A leucine near the middle of a target helix marks the site considered here, with a proline-rich loop lying alongside and charged residues around the rim. The target is a response regulator receiver protein from Chthoniobacter, and the design is a 72-residue minibinder.

Target sequence: MPTTILSPRASTAARTFRILAVDDDPNSTLLTKIALERTGRFAVCEVNDPHAAAAAARLFGPDLVVMDVDMPRLDGRAAALLIQSIAGLEEVPVLFVTSLIPEGTAASRNAFGWHGPLEKPVSPKRLARAIDHILQHGVLDS

Starting design: LARLARRIRRHAPDYPSATRLFDRLLPEFPSARSETKIGAIEEYLEMLLEVLLEAQARRARNAATGVDDDPN

Modelled complex:
């Protein structure tokens, strides 16, 4: 870009975080993509087949995964473990979302970097805030 | 809420992606039981309306200049 003296700006900022959105409902991943990418701080890769999530993560190199727990063909926790078994992604944070009311403290017992679950629908602003907080502080905000 | 949904429906016929997303969200209103769930759905509907209005404004500019960059 010979006509530009400066690096790209906010929508192409110095740091755009890569988010893998895994949900078997393509409308859910599309809403997530729209909500996050409009902030100018995220690039979202959608995965609607949970069995493809680990392969997609390997190619995409996510900074965070938004994972639906309630996928009928593969439990989101199993998909998260597969992603975290990939070299270089062992500590990738996973934010779980669910349509079900949580029963007890089932969240994040067995894996480093598991967060949530948040109950769907998670508003666009809440989702972006939760992701930012995890990326900055390593924990879900209250 | 009903007013927001009606505005979205008025604009949605020419934007099939937004129509699908709207139809996905609208049935959840009758089952919403908390202010948090209602607020989340309203935020998504407001986002979809904003996307529709931006697309319409882009089409109006493009019709005046002959450039077609409407992704819908």
């Amino acid at each position: 870009m010979p006509t530009t003296i400066l690096s790209p700006r906010a929508s192409t900022a110095a740091r755009t975080f890569r988010i893998l959105a895994v949900d078997d409902d393509p409308n859910s991943t599309l809403l997530t993509k729209i909500a996050l990418e409009r902030t100018g701080r995220f690039a979202v890769c959608e995965v609607n087949d949970p069995h493809a999530a680990a392969a997609a993560a390997r190619l995409f190199g996510p900074d965070l995964v938004v994972m639906d727990v309630d996928m009928p063909r593969l439990d989101g926790r199993a998909a998260a473990l597969l992603i975290q078994s990939i070299a270089g992604l062992e500590e990738v944070p996973v934010l779980f979302v669910t349509s079900l009311i949580p029963e007890g403290t089932a969240a994040s017992r067995n894996a480093f970097g598991w967060h949530g679950p948040l109950e769907k629908p998670v508003s666009p602003k809440r989702l972006a805030r939760a992701i930012d907080h995890i990326l900055q502080h390593g924990v879900l905000d209250s | 809420l009903a007013r927001l949904a009606r505005r979205i429906r008025r604009h949605a016929p020419d934007y099939p992606s937004a129509t699908r997303l709207f139809d996905r969200l609208l049935p959840e209103f009758p089952s919403a039981r908390s202010e948090t769930k209602i607020g989340a759905i309203e935020e998504y509907l407001e986002m979809l309306l904003e996307v529709l209005l931006e697309a319409q404004a882009r089409r109006a500019r493009n019709a005046a200049t002959g450039v077609d960059d409407d992704p819908n």

That leucine is target L31, on the helix that also carries N27, L30, I34, A35 and R38, while the neighboring stretch runs from E119 to K125. Every substitution is made in the binder, and each variant is compared with its parent, the best design up to that point. All structures and binding effects described here come from calculation rather than experiment.

## Variant 1: positions 40 and 47

Combining A40->I and M47->F gives a design that is predicted to bind worse than the start. Both add hydrophobic bulk to the binder's third helix, but neither design can be placed reliably on the target, so no contacts explain the difference.

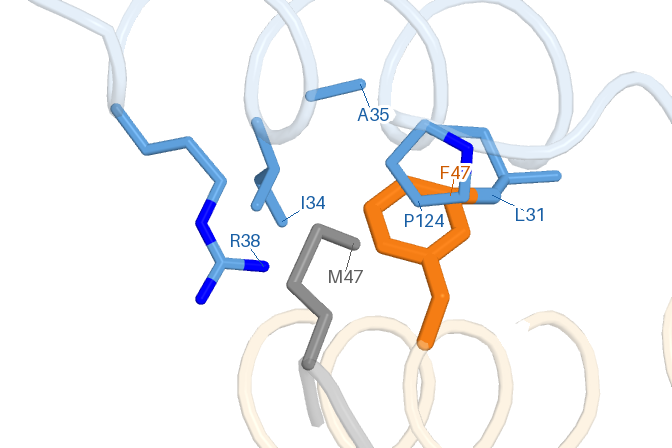
M47->F with target L31, I34, A35, R38 and P124, showing the old side chain in gray, the new one in orange and target residues in blue. These views use one predicted model apiece and draw its polar contacts as dashes; the text follows the consensus of the predictions, so the two can differ.

## Variant 2: position 40

A40->L alone is computed to be unfavorable. A branched side chain again replaces a methyl group, and the binding geometry remains unresolved.

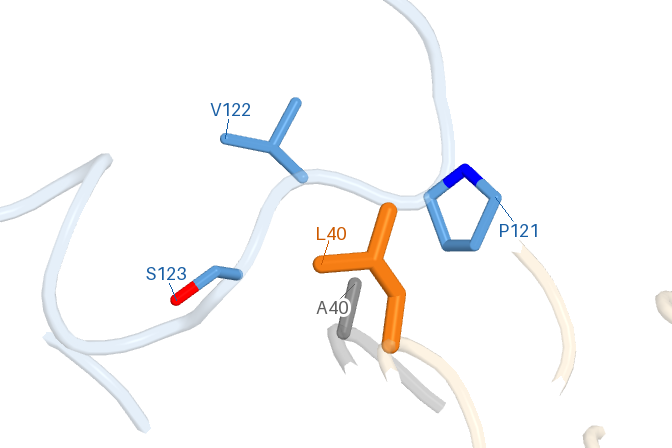
A40->L beside target P121, V122 and S123.

## Variant 3: position 43

With E43->P, the design is less likely to bind, by the model. There are no dependable contacts to compare, though proline lacks a backbone amide hydrogen and may disrupt the third helix. The starting design remains the parent.

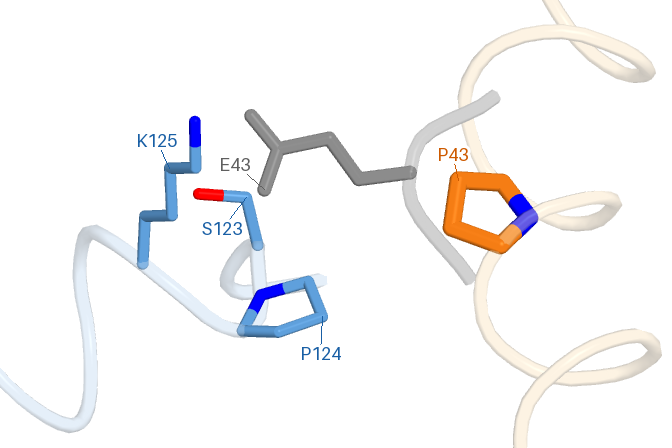
E43->P near target S123, P124 and K125.

## Variant 4: position 50

E50->D is predicted to bind better and is carried forward. Shortening this third-helix side chain by one methylene preserves its charge, and the binder now takes up a defined position on the target. D50 only grazes target R38, so direct contact hardly explains the gain.

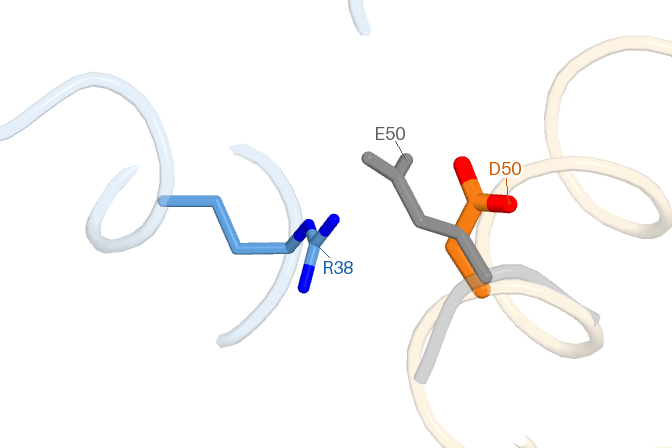
E50->D with target R38.

## Variant 5: position 24

R24->H, in the second helix, is computed to be favorable and joins D50 in the parent. The arginine forms a salt bridge with target D25 and rests against N27, but also lies near the positive charge of target K120. Histidine keeps only the N27 packing. Since it is mostly neutral, relief of repulsion plausibly outweighs the lost salt bridge.

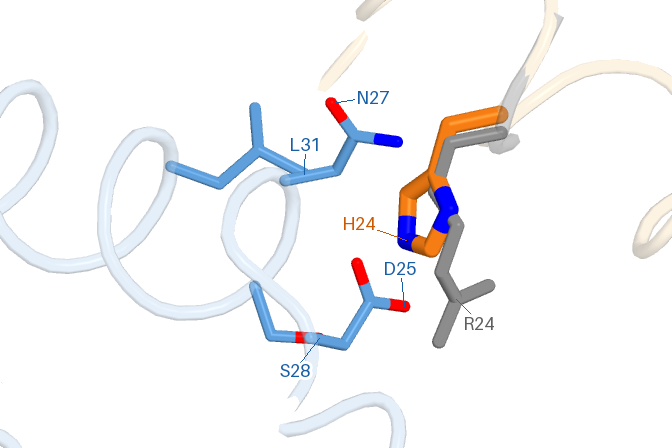
R24->H among target D25, N27, S28 and L31.

## Variant 6: position 44

Y44->W leaves predicted binding about the same, and the parent keeps tyrosine. From the third helix, either ring packs against target L31, S123 and P124 and hydrogen-bonds to the V122 backbone. Tryptophan exchanges packing against V122 for contact with A35. Elsewhere, binder R20 gains packing against target N27 while binder M47 loses target P124, so gains and losses may cancel.

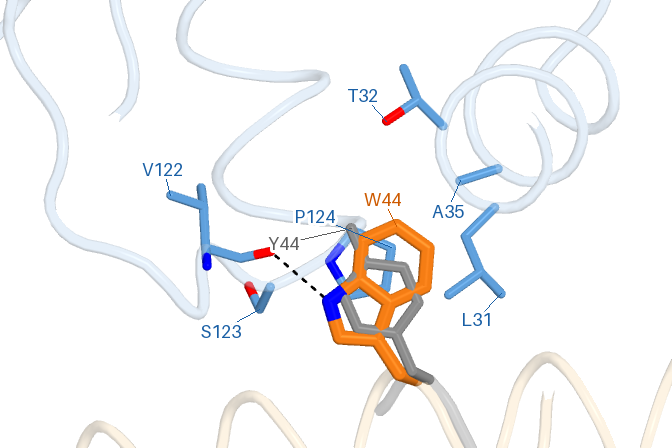
Y44->W with target L31, T32, A35 and V122 to P124.

## Variant 7: positions 37, 43 and 47

The variant carrying K37->Y, E43->V and M47->V is expected to be a far weaker binder, and has no reliable placement. In the parent, K37 forms a salt bridge with target E119, E43 hydrogen-bonds to target S123 and the K125 backbone, and M47 lies against target I34, A35, R38 and P124. Tyrosine cannot supply the charge, and valine has neither polarity nor reach. Any of these losses could contribute.

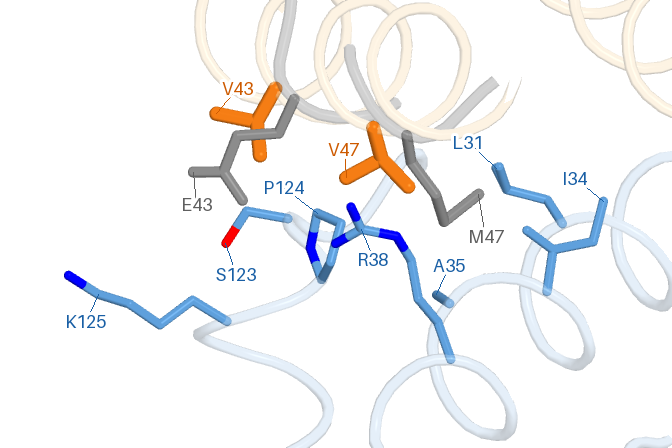
M47->V and E43->V with target I34, A35, R38 and S123 to K125.

## Variant 8: positions 37 and 47

Together, K37->R and M47->Y are far inferior by the score. The defined binding mode disappears, even though arginine retains the charge that pairs with target E119. A rigid tyrosine may fit poorly where flexible methionine lies between the target helix and P124, but the two effects cannot be separated.

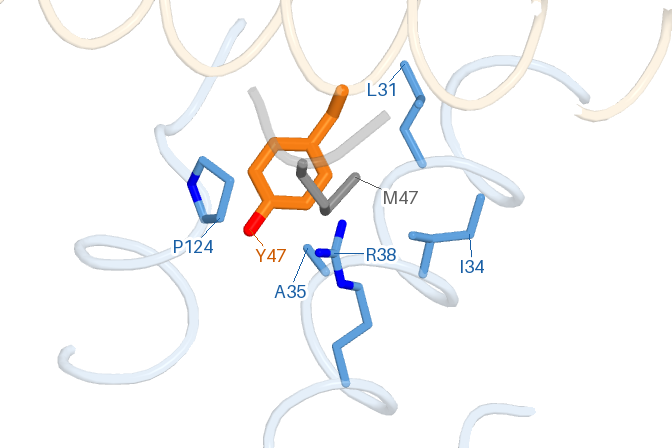
M47->Y beside target L31, I34, A35, R38 and P124.

## Variant 9: positions 21, 44 and 50

L21->I, Y44->F and D50->G make the design much less likely to bind, by the model, and its orientation becomes uncertain. Isoleucine reshapes a side chain that meets target N27, L30 and L31. Phenylalanine lacks the hydroxyl that can bond to the target V122 backbone, and glycine may loosen the third helix. Each is a possible cause.

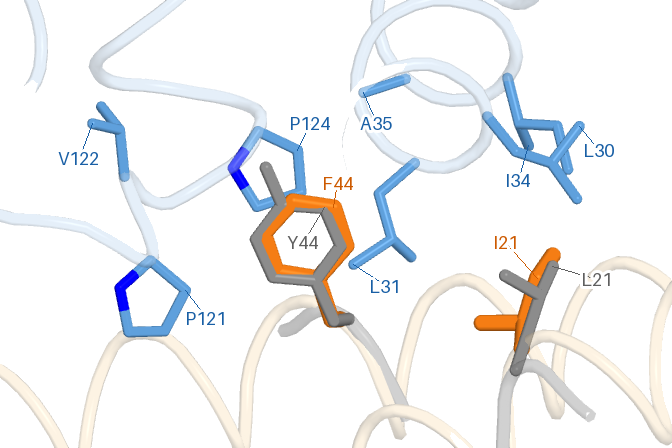
Y44->F and L21->I with target L30, L31, I34, A35, P121, V122 and P124.

## Variant 10: positions 20 and 40

The pair R20->N and A40->L is computed to be strongly unfavorable, leaving no trustworthy complex. Binder R20 hydrogen-bonds to target N27, which the shorter asparagine may not reach. Binder A40 sits against target P121 and S123, where leucine may be too large, a reading consistent with the earlier enlargements at this position.

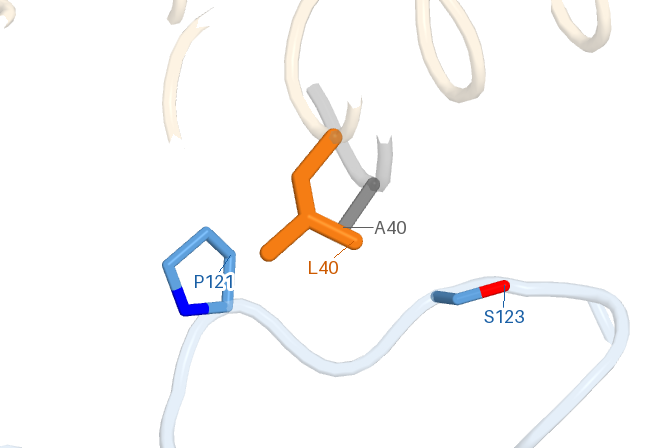
A40->L with target P121 and S123.

## Variant 11: positions 21 and 40

With L21->F and A40->K, the design is predicted to bind far worse and no longer has a clear position. Both enlarge side chains that already touch the target, one at L30 and L31, the other at P121 and S123. Crowding at either site could be responsible, and lysine also brings a charge that is costly to bury.

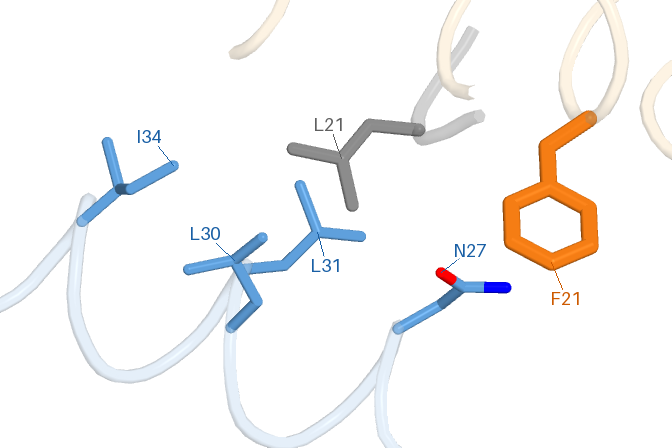
L21->F, laid onto the parent's pose, with target N27, L30, L31 and I34.

## Variant 12: positions 21, 25 and 41

Introducing L21->Y, L25->Y and I41->Y is expected to give a much weaker binder. The parent's two leucines meet at target L31, while its I41 just brushes target P121. The variant's contacts cannot be assigned, but three bulky rings with polar tips probably suit these nonpolar surfaces poorly.

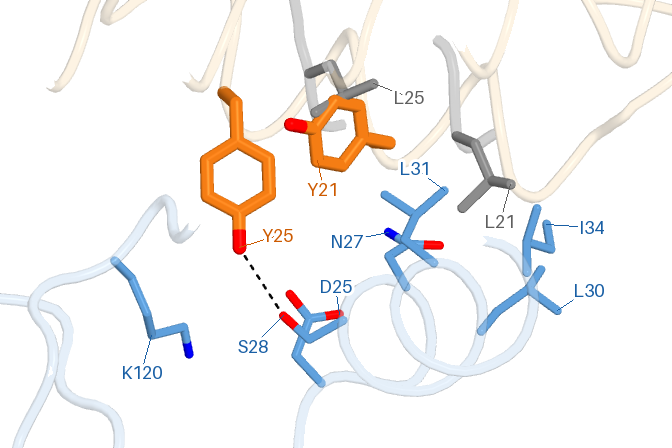
L21->Y and L25->Y with target residues including N27, L30, L31 and K120.

## Variant 13: positions 21 and 25

By the score, L21->W with L25->S is far inferior to the parent, and no settled arrangement emerges. Of the two leucines covering target L31, one becomes much larger and the other small and polar. Crowding, lost hydrophobic contact or both may follow.

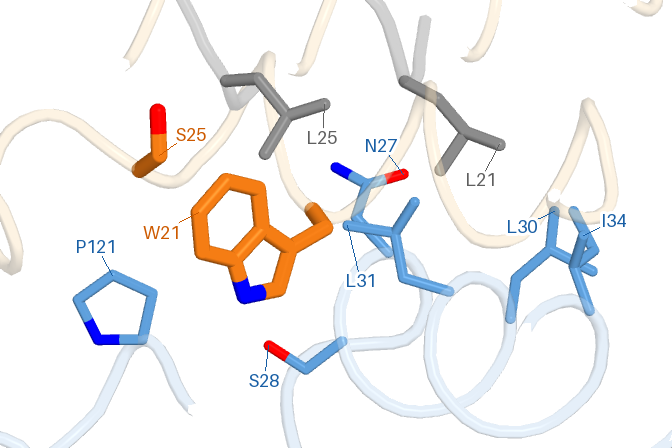
L21->W and L25->S, superimposed on the parent's pose, with target N27, S28, L30, L31, I34 and P121.

## Variant 14: positions 14 and 27

The design with D14->A and P27->A is predicted to bind far better and becomes the parent. These positions, in the binder's first and second helices, make no persistent target contact before or after, so contacts do not explain the result. Alanine favors helices more than aspartate or proline does and may stabilize the binder's fold, though neither substitution can be credited alone.

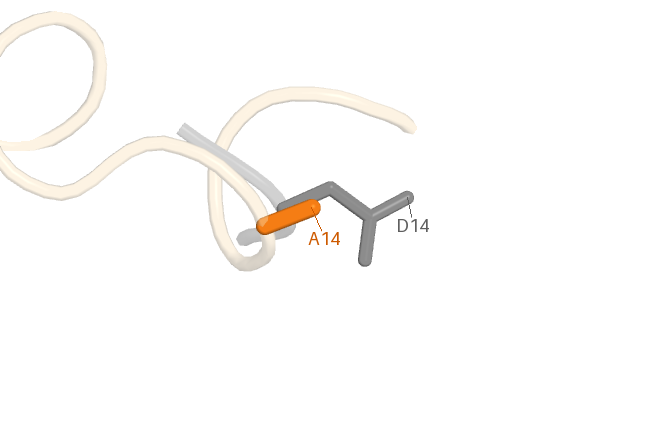
D14->A, with no target residue near enough to be drawn.

## Variant 15: positions 20 and 25

R20->I with L25->Y is computed to be highly unfavorable, and the complex becomes ill-defined. Isoleucine cannot reproduce the hydrogen bond from arginine to target N27, and tyrosine may be too bulky where leucine meets target L31.

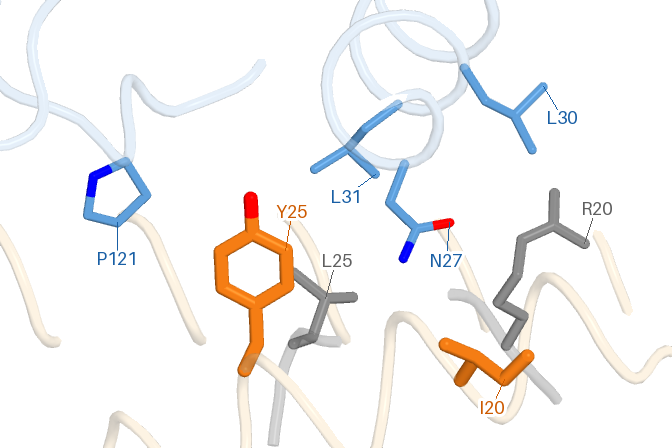
L25->Y and R20->I near target N27, L30, L31 and P121.

## Variant 16: position 25

L25->E alone makes binding far less likely, by the model. A carboxylate replaces a hydrocarbon side chain resting on target L31, and the binder loses its defined placement. This isolates position 25 and suggests that it needs to remain nonpolar.

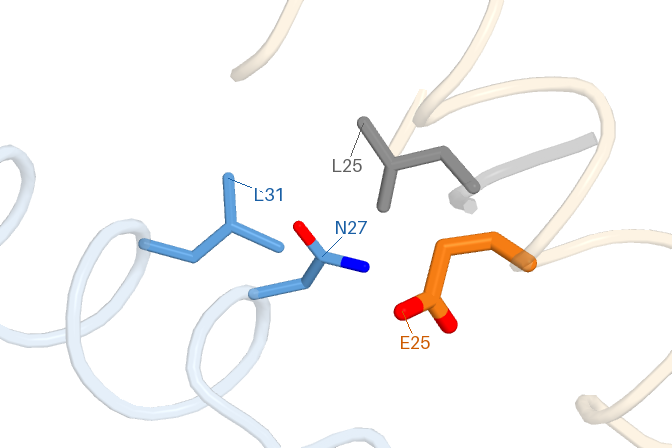
L25->E, overlaid on the parent's pose, with target N27 and L31.

## Variant 17: positions 11, 17 and 44

H11->R, S17->T and Y44->W yield what is expected to be a stronger binder, and all three are carried forward. Position 11 has no lasting target contact, and position 17 only skims target L30 with either side chain. W44 again trades packing against target V122 for A35 while keeping the backbone hydrogen bond, and binder I41 now packs against target P121. Because tryptophan alone makes little difference in an earlier parent, the gain cannot be assigned to it.

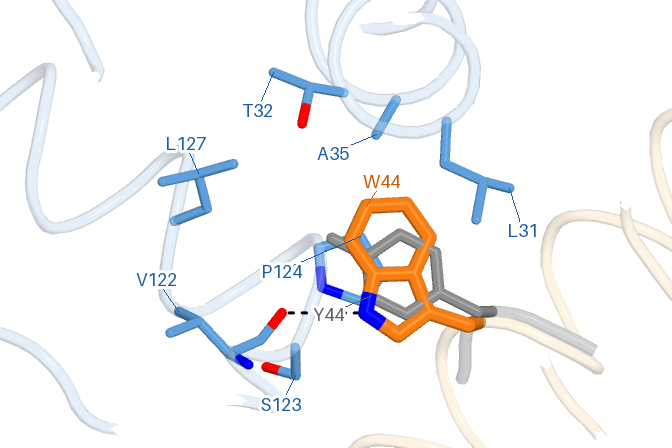
Y44->W among target L31, T32, A35, V122 to P124 and L127.

## Variant 18: position 21

On its own, L21->I is predicted to bind much worse, so leucine stays. Isoleucine still touches target L30 and L31 but loses N27. The isomers are equally large and similarly hydrophobic, which points to shape: branching next to the backbone may impair both the fit and the second helix.

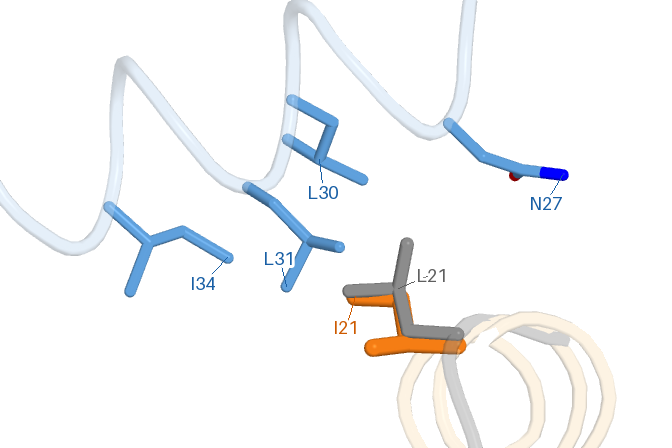
L21->I beside target N27, L30, L31 and I34.

## Variant 19: position 30

P30->R is about level with the parent by the score and is not retained. Neither residue at this second-helix position makes a sustained contact with the target, consistent with the neutral result.

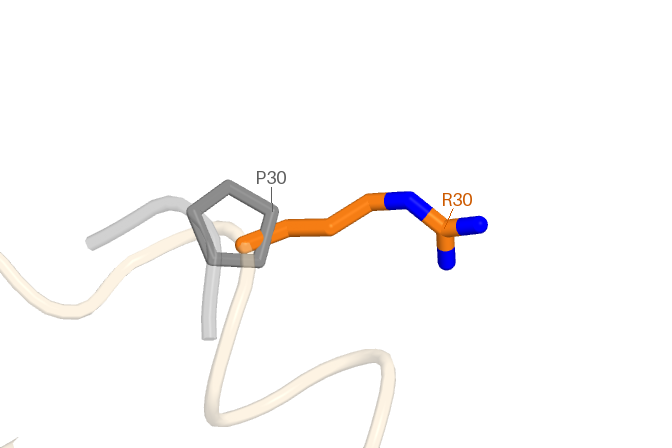
P30->R, with no target residue within drawing range.

## The resulting design

The best design overall is variant 17, which carries H11->R, D14->A, S17->T, R24->H, P27->A, Y44->W and E50->D. It is predicted to bind far better than the start, and its interface is modelled with confidence.

Final design: LARLARRIRRRAPAYPTATRLFDHLLAEFPSARSETKIGAIEEWLEMLLDVLLEAQARRARNAATGVDDDPN

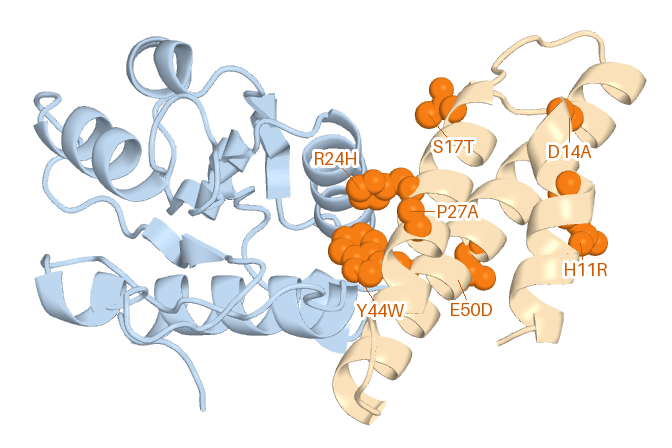
The whole final complex, with the target in pale blue, the binder in pale orange and side chains that differ from the start as orange spheres.

The predictions favor a binder that surrounds target L31 with hydrophobic side chains from two helices. On the second helix this means leucines at 21 and 25, where single substitutions give the clearest evidence. Beside them, R20 hydrogen-bonds to target N27, and histidine is preferred to arginine at 24.

On the third helix, the favored arrangement has a small A40 and a nonpolar I41 against target P121, a tyrosine or tryptophan at 44 that can hydrogen-bond to the target V122 backbone, and a flexible M47 against target I34, A35 and R38. At the rim, binder K37 pairs with target E119, binder E43 hydrogen-bonds to target S123, and binder V51 and E54 meet target R38 through packing and a salt bridge, respectively. Several of these assignments rest on combined substitutions, and the last two on the modelled structure alone.

The predictions argue against reshaping L21, placing an acidic residue at 25, enlarging A40 or putting proline at 43, and every variant with an aromatic ring at 21, 25 or 47 fares worse than its parent. They favor preserving this closely fitted face while using helix-friendly residues away from it, as with the pair of alanines at 14 and 27.